# A helical minibinder against PTS lactose/cellobiose transporter subunit IIA

The starting design was an 89-residue minibinder set against a helical face of the PTS lactose/cellobiose transporter subunit IIA from Lactobacillaceae.

Target sequence: MIKVMGLIMHGGNAKGQAYQAIQFAKEHKYDEAEEALKAANEELKAAHDVQTDMLTKEAQGEHTEVDL

Starting design: NSESEEDFEAAIELIKYLFRKNGGPGAKEAAILAAMVVVVVAEESGETDPEEITKLALKKVRKLAKEEGDFEVDEEVEYQIRTNARLLL

The two are predicted to dock like this:
Amino acid sequence: MIKVMGLIMHGGNAKGQAYQAIQFAKEHKYDEAEEALKAANEELKAAHDVQTDMLTKEAQGEHTEVDL
Amino acid sequence: NSESEEDFEAAIELIKYLFRKNGGPGAKEAAILAAMVVVVVAEESGETDPEEITKLALKKVRKLAKEEGDFEVDEEVEYQIRTNARLLL
Repeated sequence: MIKVMGLIMHGGNAKGQAYQAIQFAKEHKYDEAEEALKAANEELKAAHDVQTDMLTKEAQGEHTEVDL
Repeated sequence: NSESEEDFEAAIELIKYLFRKNGGPGAKEAAILAAMVVVVVAEESGETDPEEITKLALKKVRKLAKEEGDFEVDEEVEYQIRTNARLLL
């Protein structure tokens, strides 16, 4: 539950920041666009870490249940 | 529509700016491009299925790479588009 909400929150934040960076770029505000992209990248890393952790635990659980 | 075309053009100009500033393309720049393209495609299409958005985004980026010649769609760009479609949607 908490990890799923974290994935949704980080993904939504990243999406918003990426879109904002595009709008800044249209105004030729590249410094502001770069700052927004840095924020989006940090949120993507957080979301990726959550997803990777979930997939790893599923694989470990399957191995443990099989007890091979 | 013309608004989504402007968004794609702005995304490309922004990534070119970052390439020049940072001395070339890398994994970080591929992730940034992927995030921007996925967002634009999702807004333009109204699609929410990550697999469909991935297909649309790859089609647009490959067409642009062919027309511009400034960058290539390599395996890292494809991976980042697929990953971002799943994470952002």

On binder helix 1, Leu14 lay among target Ala21, Ala25, Tyr30, Ala33 and Leu37, flanked by salt bridges from Asp7 to target Lys26 and from Lys21 to target Glu34. Helix 2 crossed target Tyr19, Ile22 and Leu37, while helix 4 placed Leu87 and Leu88 around target Leu44 and His48.

All structures and binding effects here were computed rather than measured, and may be mistaken. Each round made substitutions in the template, the best design up to that point.

## The edge of helix 2 and the flanking helices

In round 1, Glu44→Asn made the modelled interaction much stronger. The glutamate had no lasting partner, whereas the asparagine rested against target Tyr19. Further away, binder Lys21 gained a salt bridge to target Asp31, and binder Asn22 a hydrogen bond to target Glu34. A neutral side chain may be easier to accommodate beside an aromatic ring than a strongly hydrated carboxylate. This variant became the template.

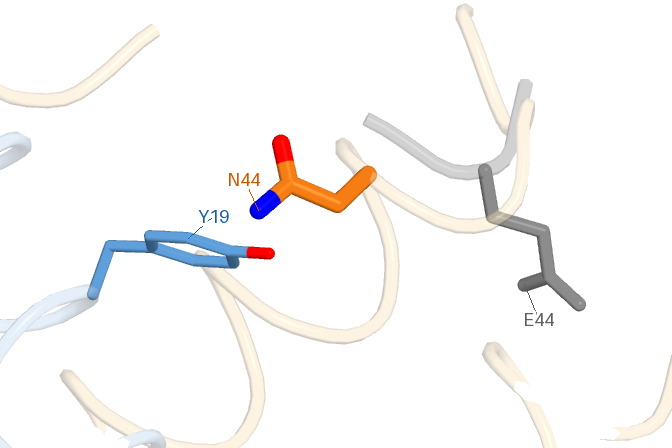
Glu44→Asn beside target Tyr19, with the old side chain gray, the new one orange and target residues blue. Here and below, any dashes link polar atoms that lie close in one sampled model; the discussion ignores those that don't recur across predictions.

Round 2, Leu18→His + Leu87→Gln + Leu88→Phe, greatly weakened the modelled interaction and left no reliable pose. In the template, Leu18 had touched target Glu34, Leu87 target Leu44 and Ala47, and Leu88 target Ala14, Lys15 and Leu44. Polar groups or a rigid ring could have disturbed this aliphatic packing, but no single substitution could be blamed.

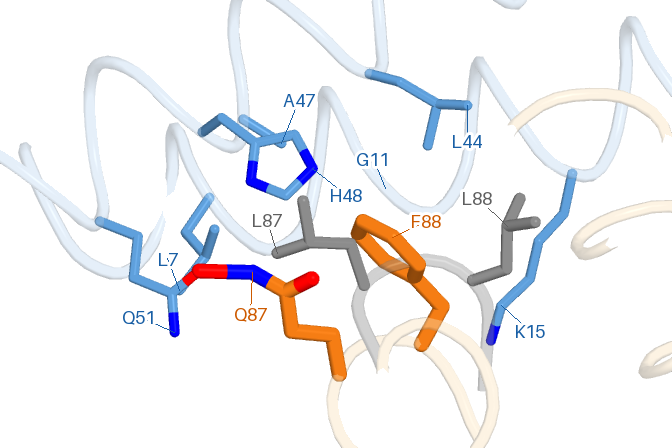
Leu87→Gln + Leu88→Phe near target Lys15, Leu44, Ala47 and His48.

With Lys21→Gly + Ile32→Ala in round 3, the modelled interaction became much weaker. Glycine gave up the lysine's salt bridges to target Asp31 and Glu34, and the neighbouring hydrogen bonds from binder Tyr17 and Asn22 also disappeared. Ala32 met target Leu37, where the isoleucine had only grazed target Asn41. Loss of the polar network seemed the likelier cause, perhaps compounded by glycine's poor helix propensity.

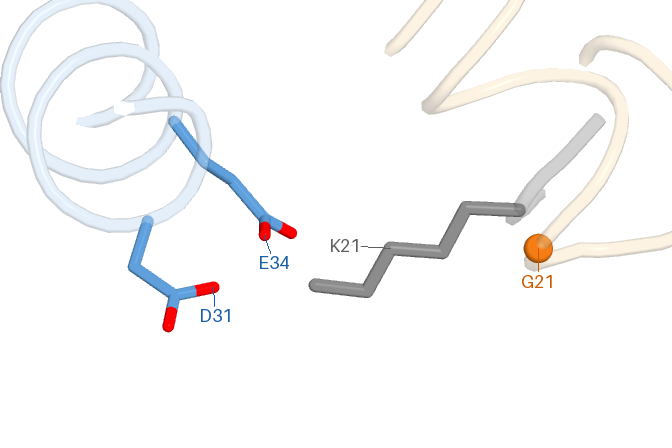
Lys21→Gly opposite target Asp31 and Glu34.

Asp7→Glu + Asn84→Trp, in round 4, weakened the modelled interaction sharply. The longer Glu7 still touched target Ile22 but exchanged the salt bridge with target Lys26 for a hydrogen bond to target Tyr19. Trp84 lay on target Leu44 as the asparagine had, adding bulk without finding new partners. Either change could have been responsible.

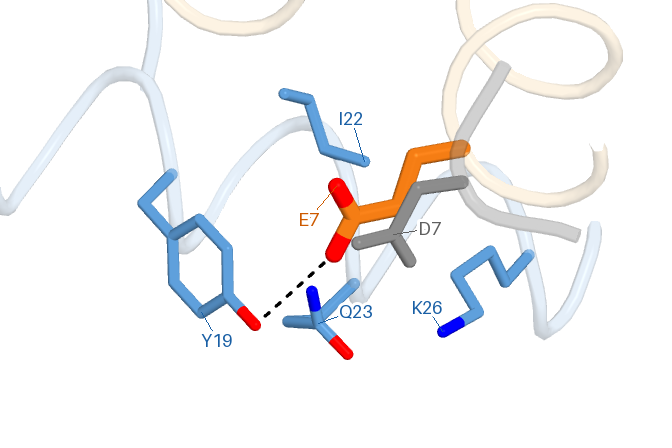
Asp7→Glu among target Tyr19, Ile22, Gln23 and Lys26.

## Around target Tyr19 and Ile22

Round 5 made Asn44→Ile, and the modelled interaction was essentially unchanged. Isoleucine leaned on target Tyr19 just as asparagine had, although some other helix 2 contacts lapsed. The gain in round 1 therefore probably owed more to removing glutamate than to the amide itself. The template kept Asn44.

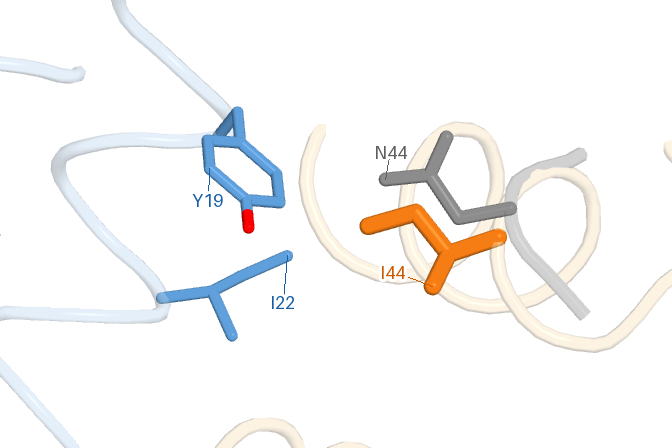
Asn44→Ile beside target Tyr19 and Ile22.

In round 6, Asp7→Asn + Val37→Ser strengthened the modelled interaction. Asn7 stayed against target Ile22 and replaced the salt bridge with hydrogen bonds to target Tyr19 and Lys26. Ser37 only brushed target Ile22 and Leu37, against which valine had rested. A short, neutral amide may have suited this partly nonpolar spot, though its effect was not isolated. Both substitutions were carried forward.

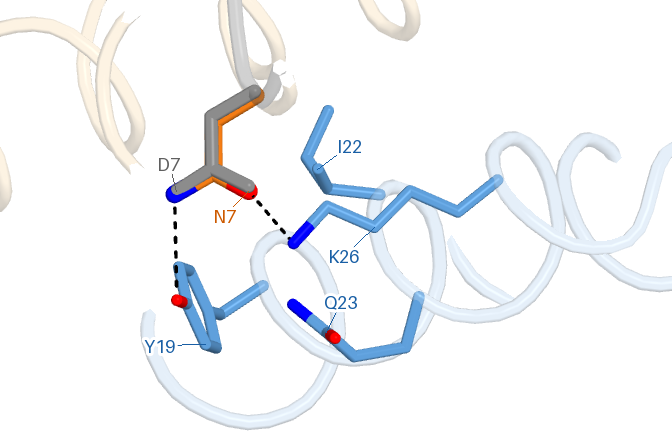
Asp7→Asn among target Tyr19, Ile22, Gln23 and Lys26.

## The middle of helix 1

Leu14→Phe alone gave a much weaker modelled interaction in round 7. The ring kept leucine's contacts with target Ala25, Ala33 and Leu37 and also reached target Tyr30 and Glu34. However, binder Ala10, Glu13 and Tyr17 each lost packing. The larger residue probably propped the helix away from a shallow, alanine-lined hollow, gaining contacts at its neighbours' expense.

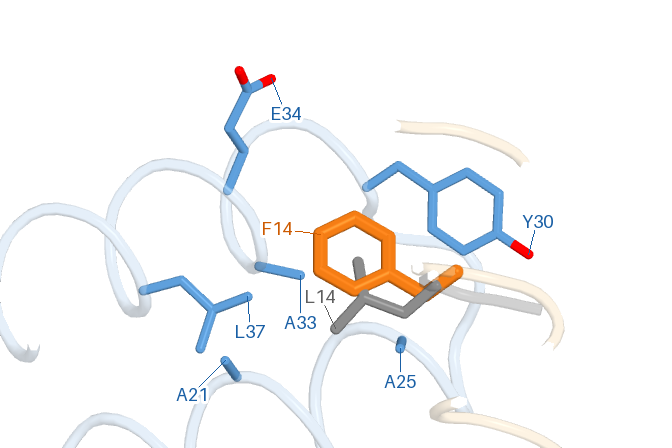
Leu14→Phe against target Ala25, Tyr30, Ala33, Glu34 and Leu37.

Round 8 combined Tyr17→Leu + Leu18→His, and the modelled interaction weakened greatly, with no dependable placement of the binder. Tyr17 had lain against target Tyr30 and Glu34 and hydrogen-bonded to target Asp31, a bond that a leucine side chain cannot make. His18 had also featured in round 2, which cast suspicion on it without isolating its effect.

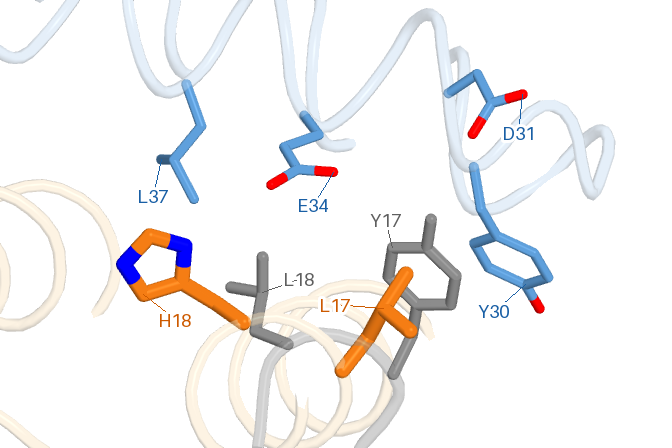
Tyr17→Leu + Leu18→His facing target Tyr30, Asp31, Glu34 and Leu37.

## Along helix 2

After Glu29→Asp + Met36→Trp in round 9, the modelled interaction was weaker. Position 29 lost only a glancing contact with target Lys38. Met36 had stretched across target Leu37, Ala40, Asn41 and Leu44; tryptophan traded Leu37 and Asn41 for target Ala14 and Ala18. Binder Leu88 meanwhile lost target Ala14, suggesting that the indole crowded helix 4.

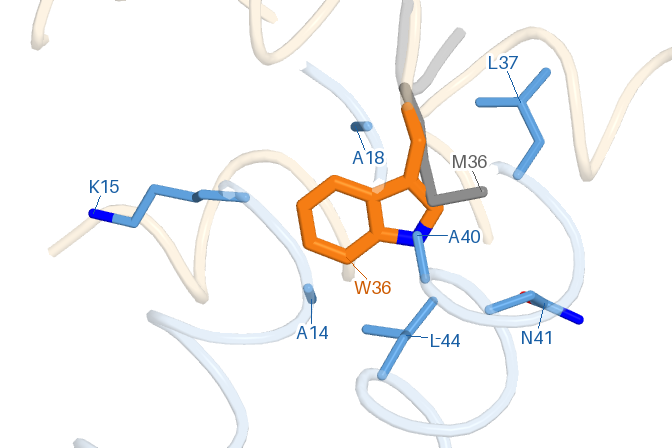
Met36→Trp among target Ala14, Ala18, Leu37, Ala40, Asn41 and Leu44.

Ser37→Met made no appreciable difference to the modelled interaction in round 10. Serine had scarcely reached target Ile22 and Leu37, and methionine found no stable partner despite its length. Binder Val39 gained contacts while Val40 and Val41 lost some, shifts that may have cancelled out. Ser37 stayed.

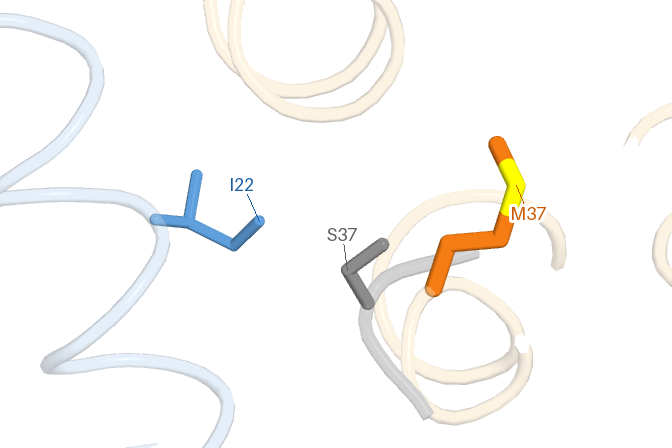
Ser37→Met near target Ile22.

Round 11, Tyr17→Lys + Leu33→Trp, left the modelled interaction far weaker. Trp33 touched the same target residues as leucine: Leu37, Lys38 and Asn41. Lys17 retained target Tyr30 but lost the tyrosine's contacts with target Asp31 and Glu34, forming no salt bridge despite its complementary charge. That loss offered a plausible explanation, although the tryptophan's bulk may have contributed.

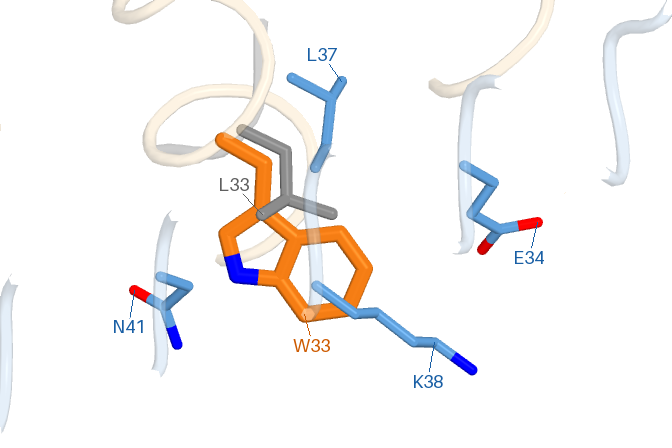
Leu33→Trp beside target Glu34, Leu37, Lys38 and Asn41.

With Ser2→Pro + Asn44→Ala in round 12, the modelled interaction held about level. Neither residue at position 2 engaged the target. Alanine gave up the hydrogen bond that Asn44 made to target Tyr19 in this template and only skimmed the ring, again suggesting that the amide was dispensable. Neither substitution was kept.

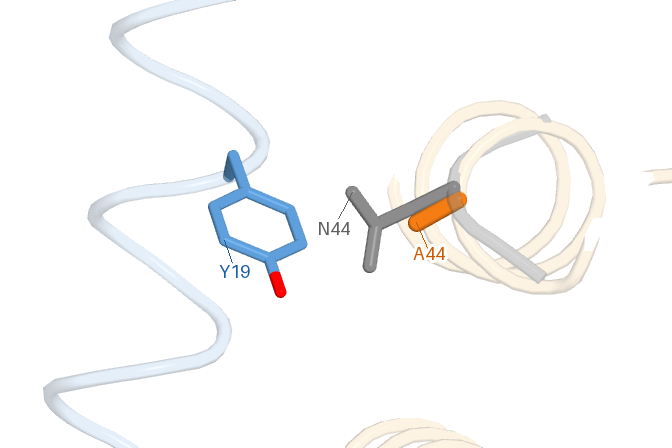
Asn44→Ala beside target Tyr19.

## Helix 4 and its neighbours

In round 13, Thr83→Arg + Leu88→Met produced a stronger modelled interaction. Threonine had hardly reached target His48, whereas the long arginine lay against it and formed a hydrogen bond. Met88 remained on target Lys15 and Leu44, but lost leucine's contact with target Ala14 and its backbone hydrogen bond to Lys15. The contacts pointed toward arginine as the source of the gain, without proving it. Both entered the template.

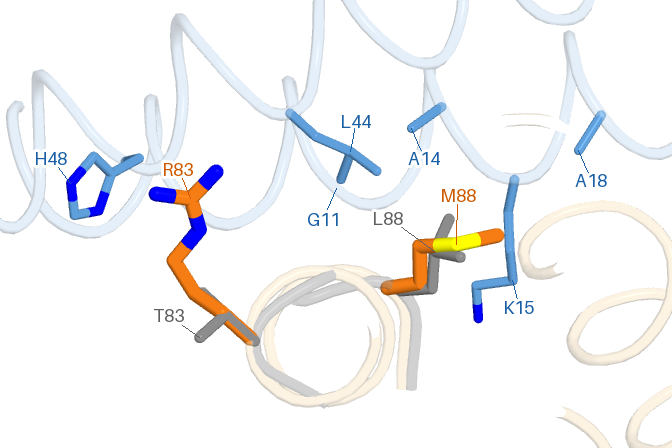
Thr83→Arg + Leu88→Met near target Ala14, Lys15, Leu44 and His48.

The reversions Asn7→Asp + Met88→Leu weakened the modelled interaction in round 14. Asp7 restored the salt bridge to target Lys26 in place of a hydrogen bond, and Leu88 recovered target Ala14 and the backbone bond to target Lys15. These contacts did not explain the decline, but at least one of Asn7 and Met88 evidently mattered.

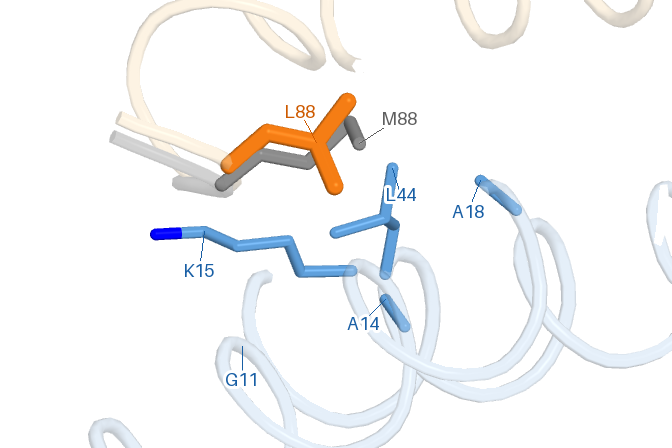
Met88→Leu among target Gly11, Ala14, Lys15 and Leu44.

## The centre of the interface and its margins

Round 15 brought Asn7→Arg + Lys21→Tyr + Met36→Trp and a much weaker modelled interaction, with no trustworthy pose. The substitutions put a positive charge where Asn7 had bonded to target Lys26, removed the charge that paired with target Asp31 and Glu34, and set a bulky ring near target Leu44. Any of these could have been costly.

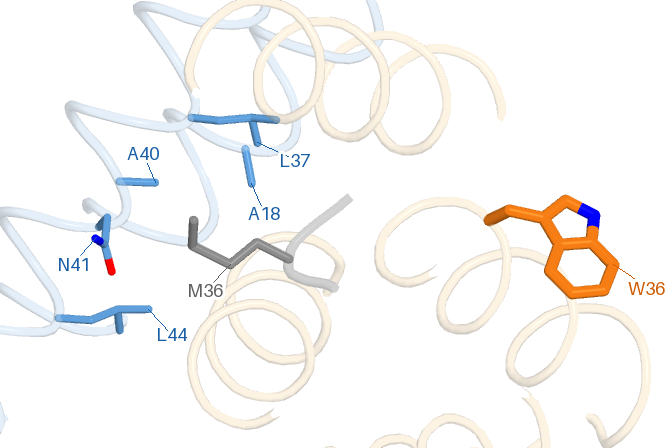
Met36→Trp, laid onto the template's pose, among target Ala18, Leu37, Ala40, Asn41 and Leu44.

Round 16 brought Met36→Ile + Glu43→Ile + Leu87→Phe, and the modelled interaction grew stronger. Leu87 had touched target Ala47 and His48; phenylalanine extended this to target Leu44 and Gln51, suggesting that a broad ring suited the surface. Ile36 held target Leu37, Asn41 and Leu44 but released Ala40. Ile43 gave up a salt bridge to target Lys15, which binder Val40 now touched. The individual effects could not be separated, and all three were carried forward.

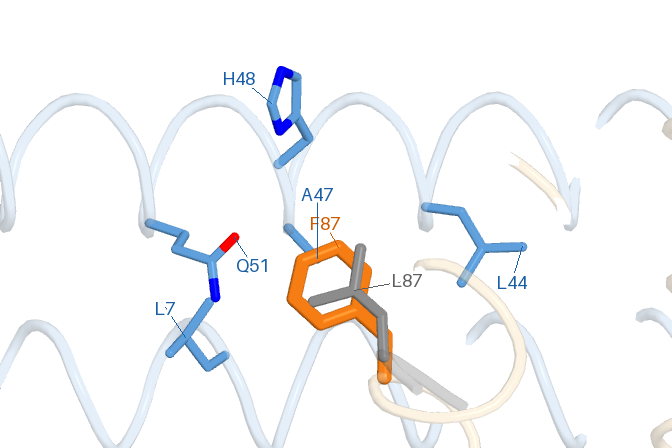
Leu87→Phe against target Leu7, Leu44, Ala47, His48 and Gln51.

Asn7→Gln, in round 17, made the modelled interaction far weaker, and the binder could not be placed with confidence. Asparagine had rested on target Ile22 while hydrogen-bonding to target Lys26. Glutamine carries the same amide one methylene further out, so length probably mattered here, consistent with the earlier glutamate and arginine variants.

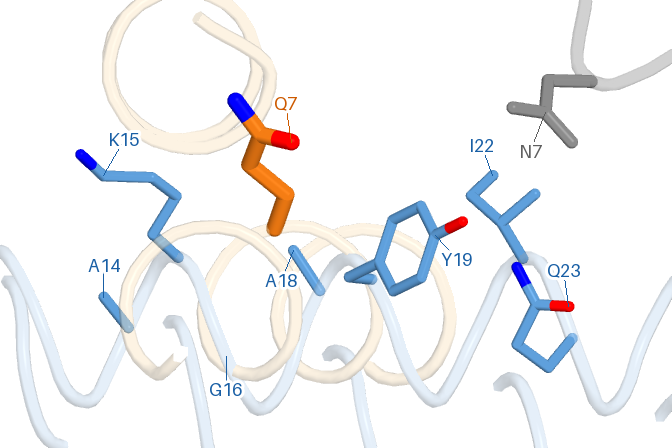
Asn7→Gln, laid onto the template's pose, near target Tyr19, Ile22 and Gln23.

In round 18, Lys21→Glu + Ile36→Leu greatly weakened the modelled interaction and yielded no settled pose. Glutamate placed a negative charge where lysine had bridged target Asp31 and Glu34, making repulsion a likely cause. The altered branching at position 36, beside target Leu37 and Leu44, was milder but could not be excluded.

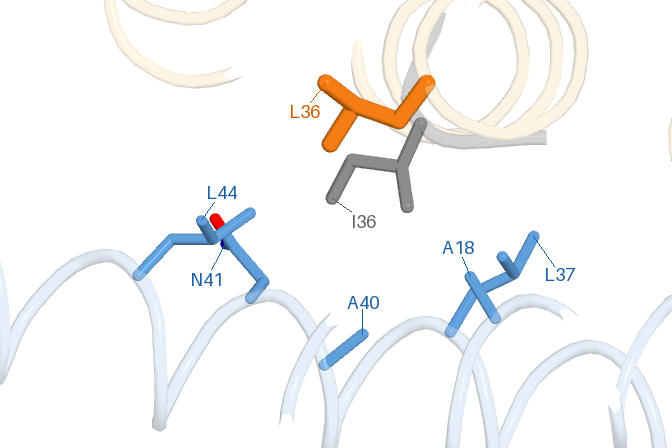
Ile36→Leu, laid onto the template's pose, among target Leu37, Ala40, Asn41 and Leu44.

## The whole interface

The best design was the template from round 16, with a modelled interaction much stronger than at the start. It carried Asp7→Asn + Met36→Ile + Val37→Ser + Glu43→Ile + Glu44→Asn + Thr83→Arg + Leu87→Phe + Leu88→Met.

Final design: NSESEENFEAAIELIKYLFRKNGGPGAKEAAILAAISVVVVAINSGETDPEEITKLALKKVRKLAKEEGDFEVDEEVEYQIRRNARFML

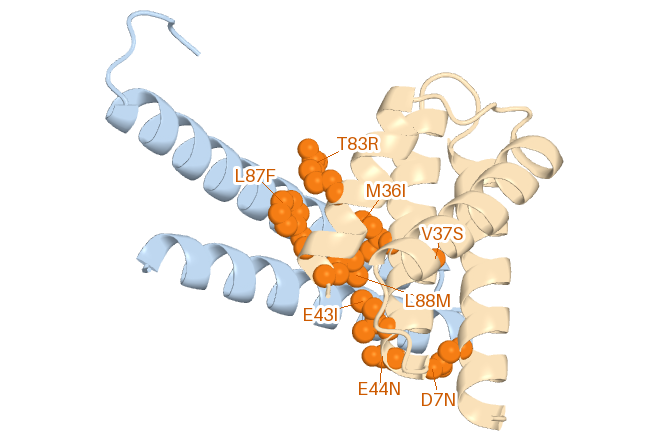
The final complex, with the target pale blue, the binder pale orange and side chains that differ from the start as orange spheres.

On binder helix 1, the predictions favored a short amide at position 7 beside target Ile22 and Lys26, and leucine at 14 over the target's alanines. They also favored keeping Tyr17, Leu18 and a positive Lys21 around target Asp31 and Glu34. On helix 2, they favored medium-sized aliphatic residues at 33 and 36 against target Leu37 and Asn41, and an uncharged residue at 44 by target Tyr19, while position 37 was tolerant. On helix 4, the preferred combination was Arg83, Phe87 and Met88 around target Leu44 and His48, though each arrived alongside other substitutions.

The clearest things to avoid were a longer side chain at binder position 7 and a bulky ring at 14. Combined substitutions also argued against histidine at 18, tryptophan at 33, 36 or 84, replacing Tyr17, and removing or reversing the charge at 21.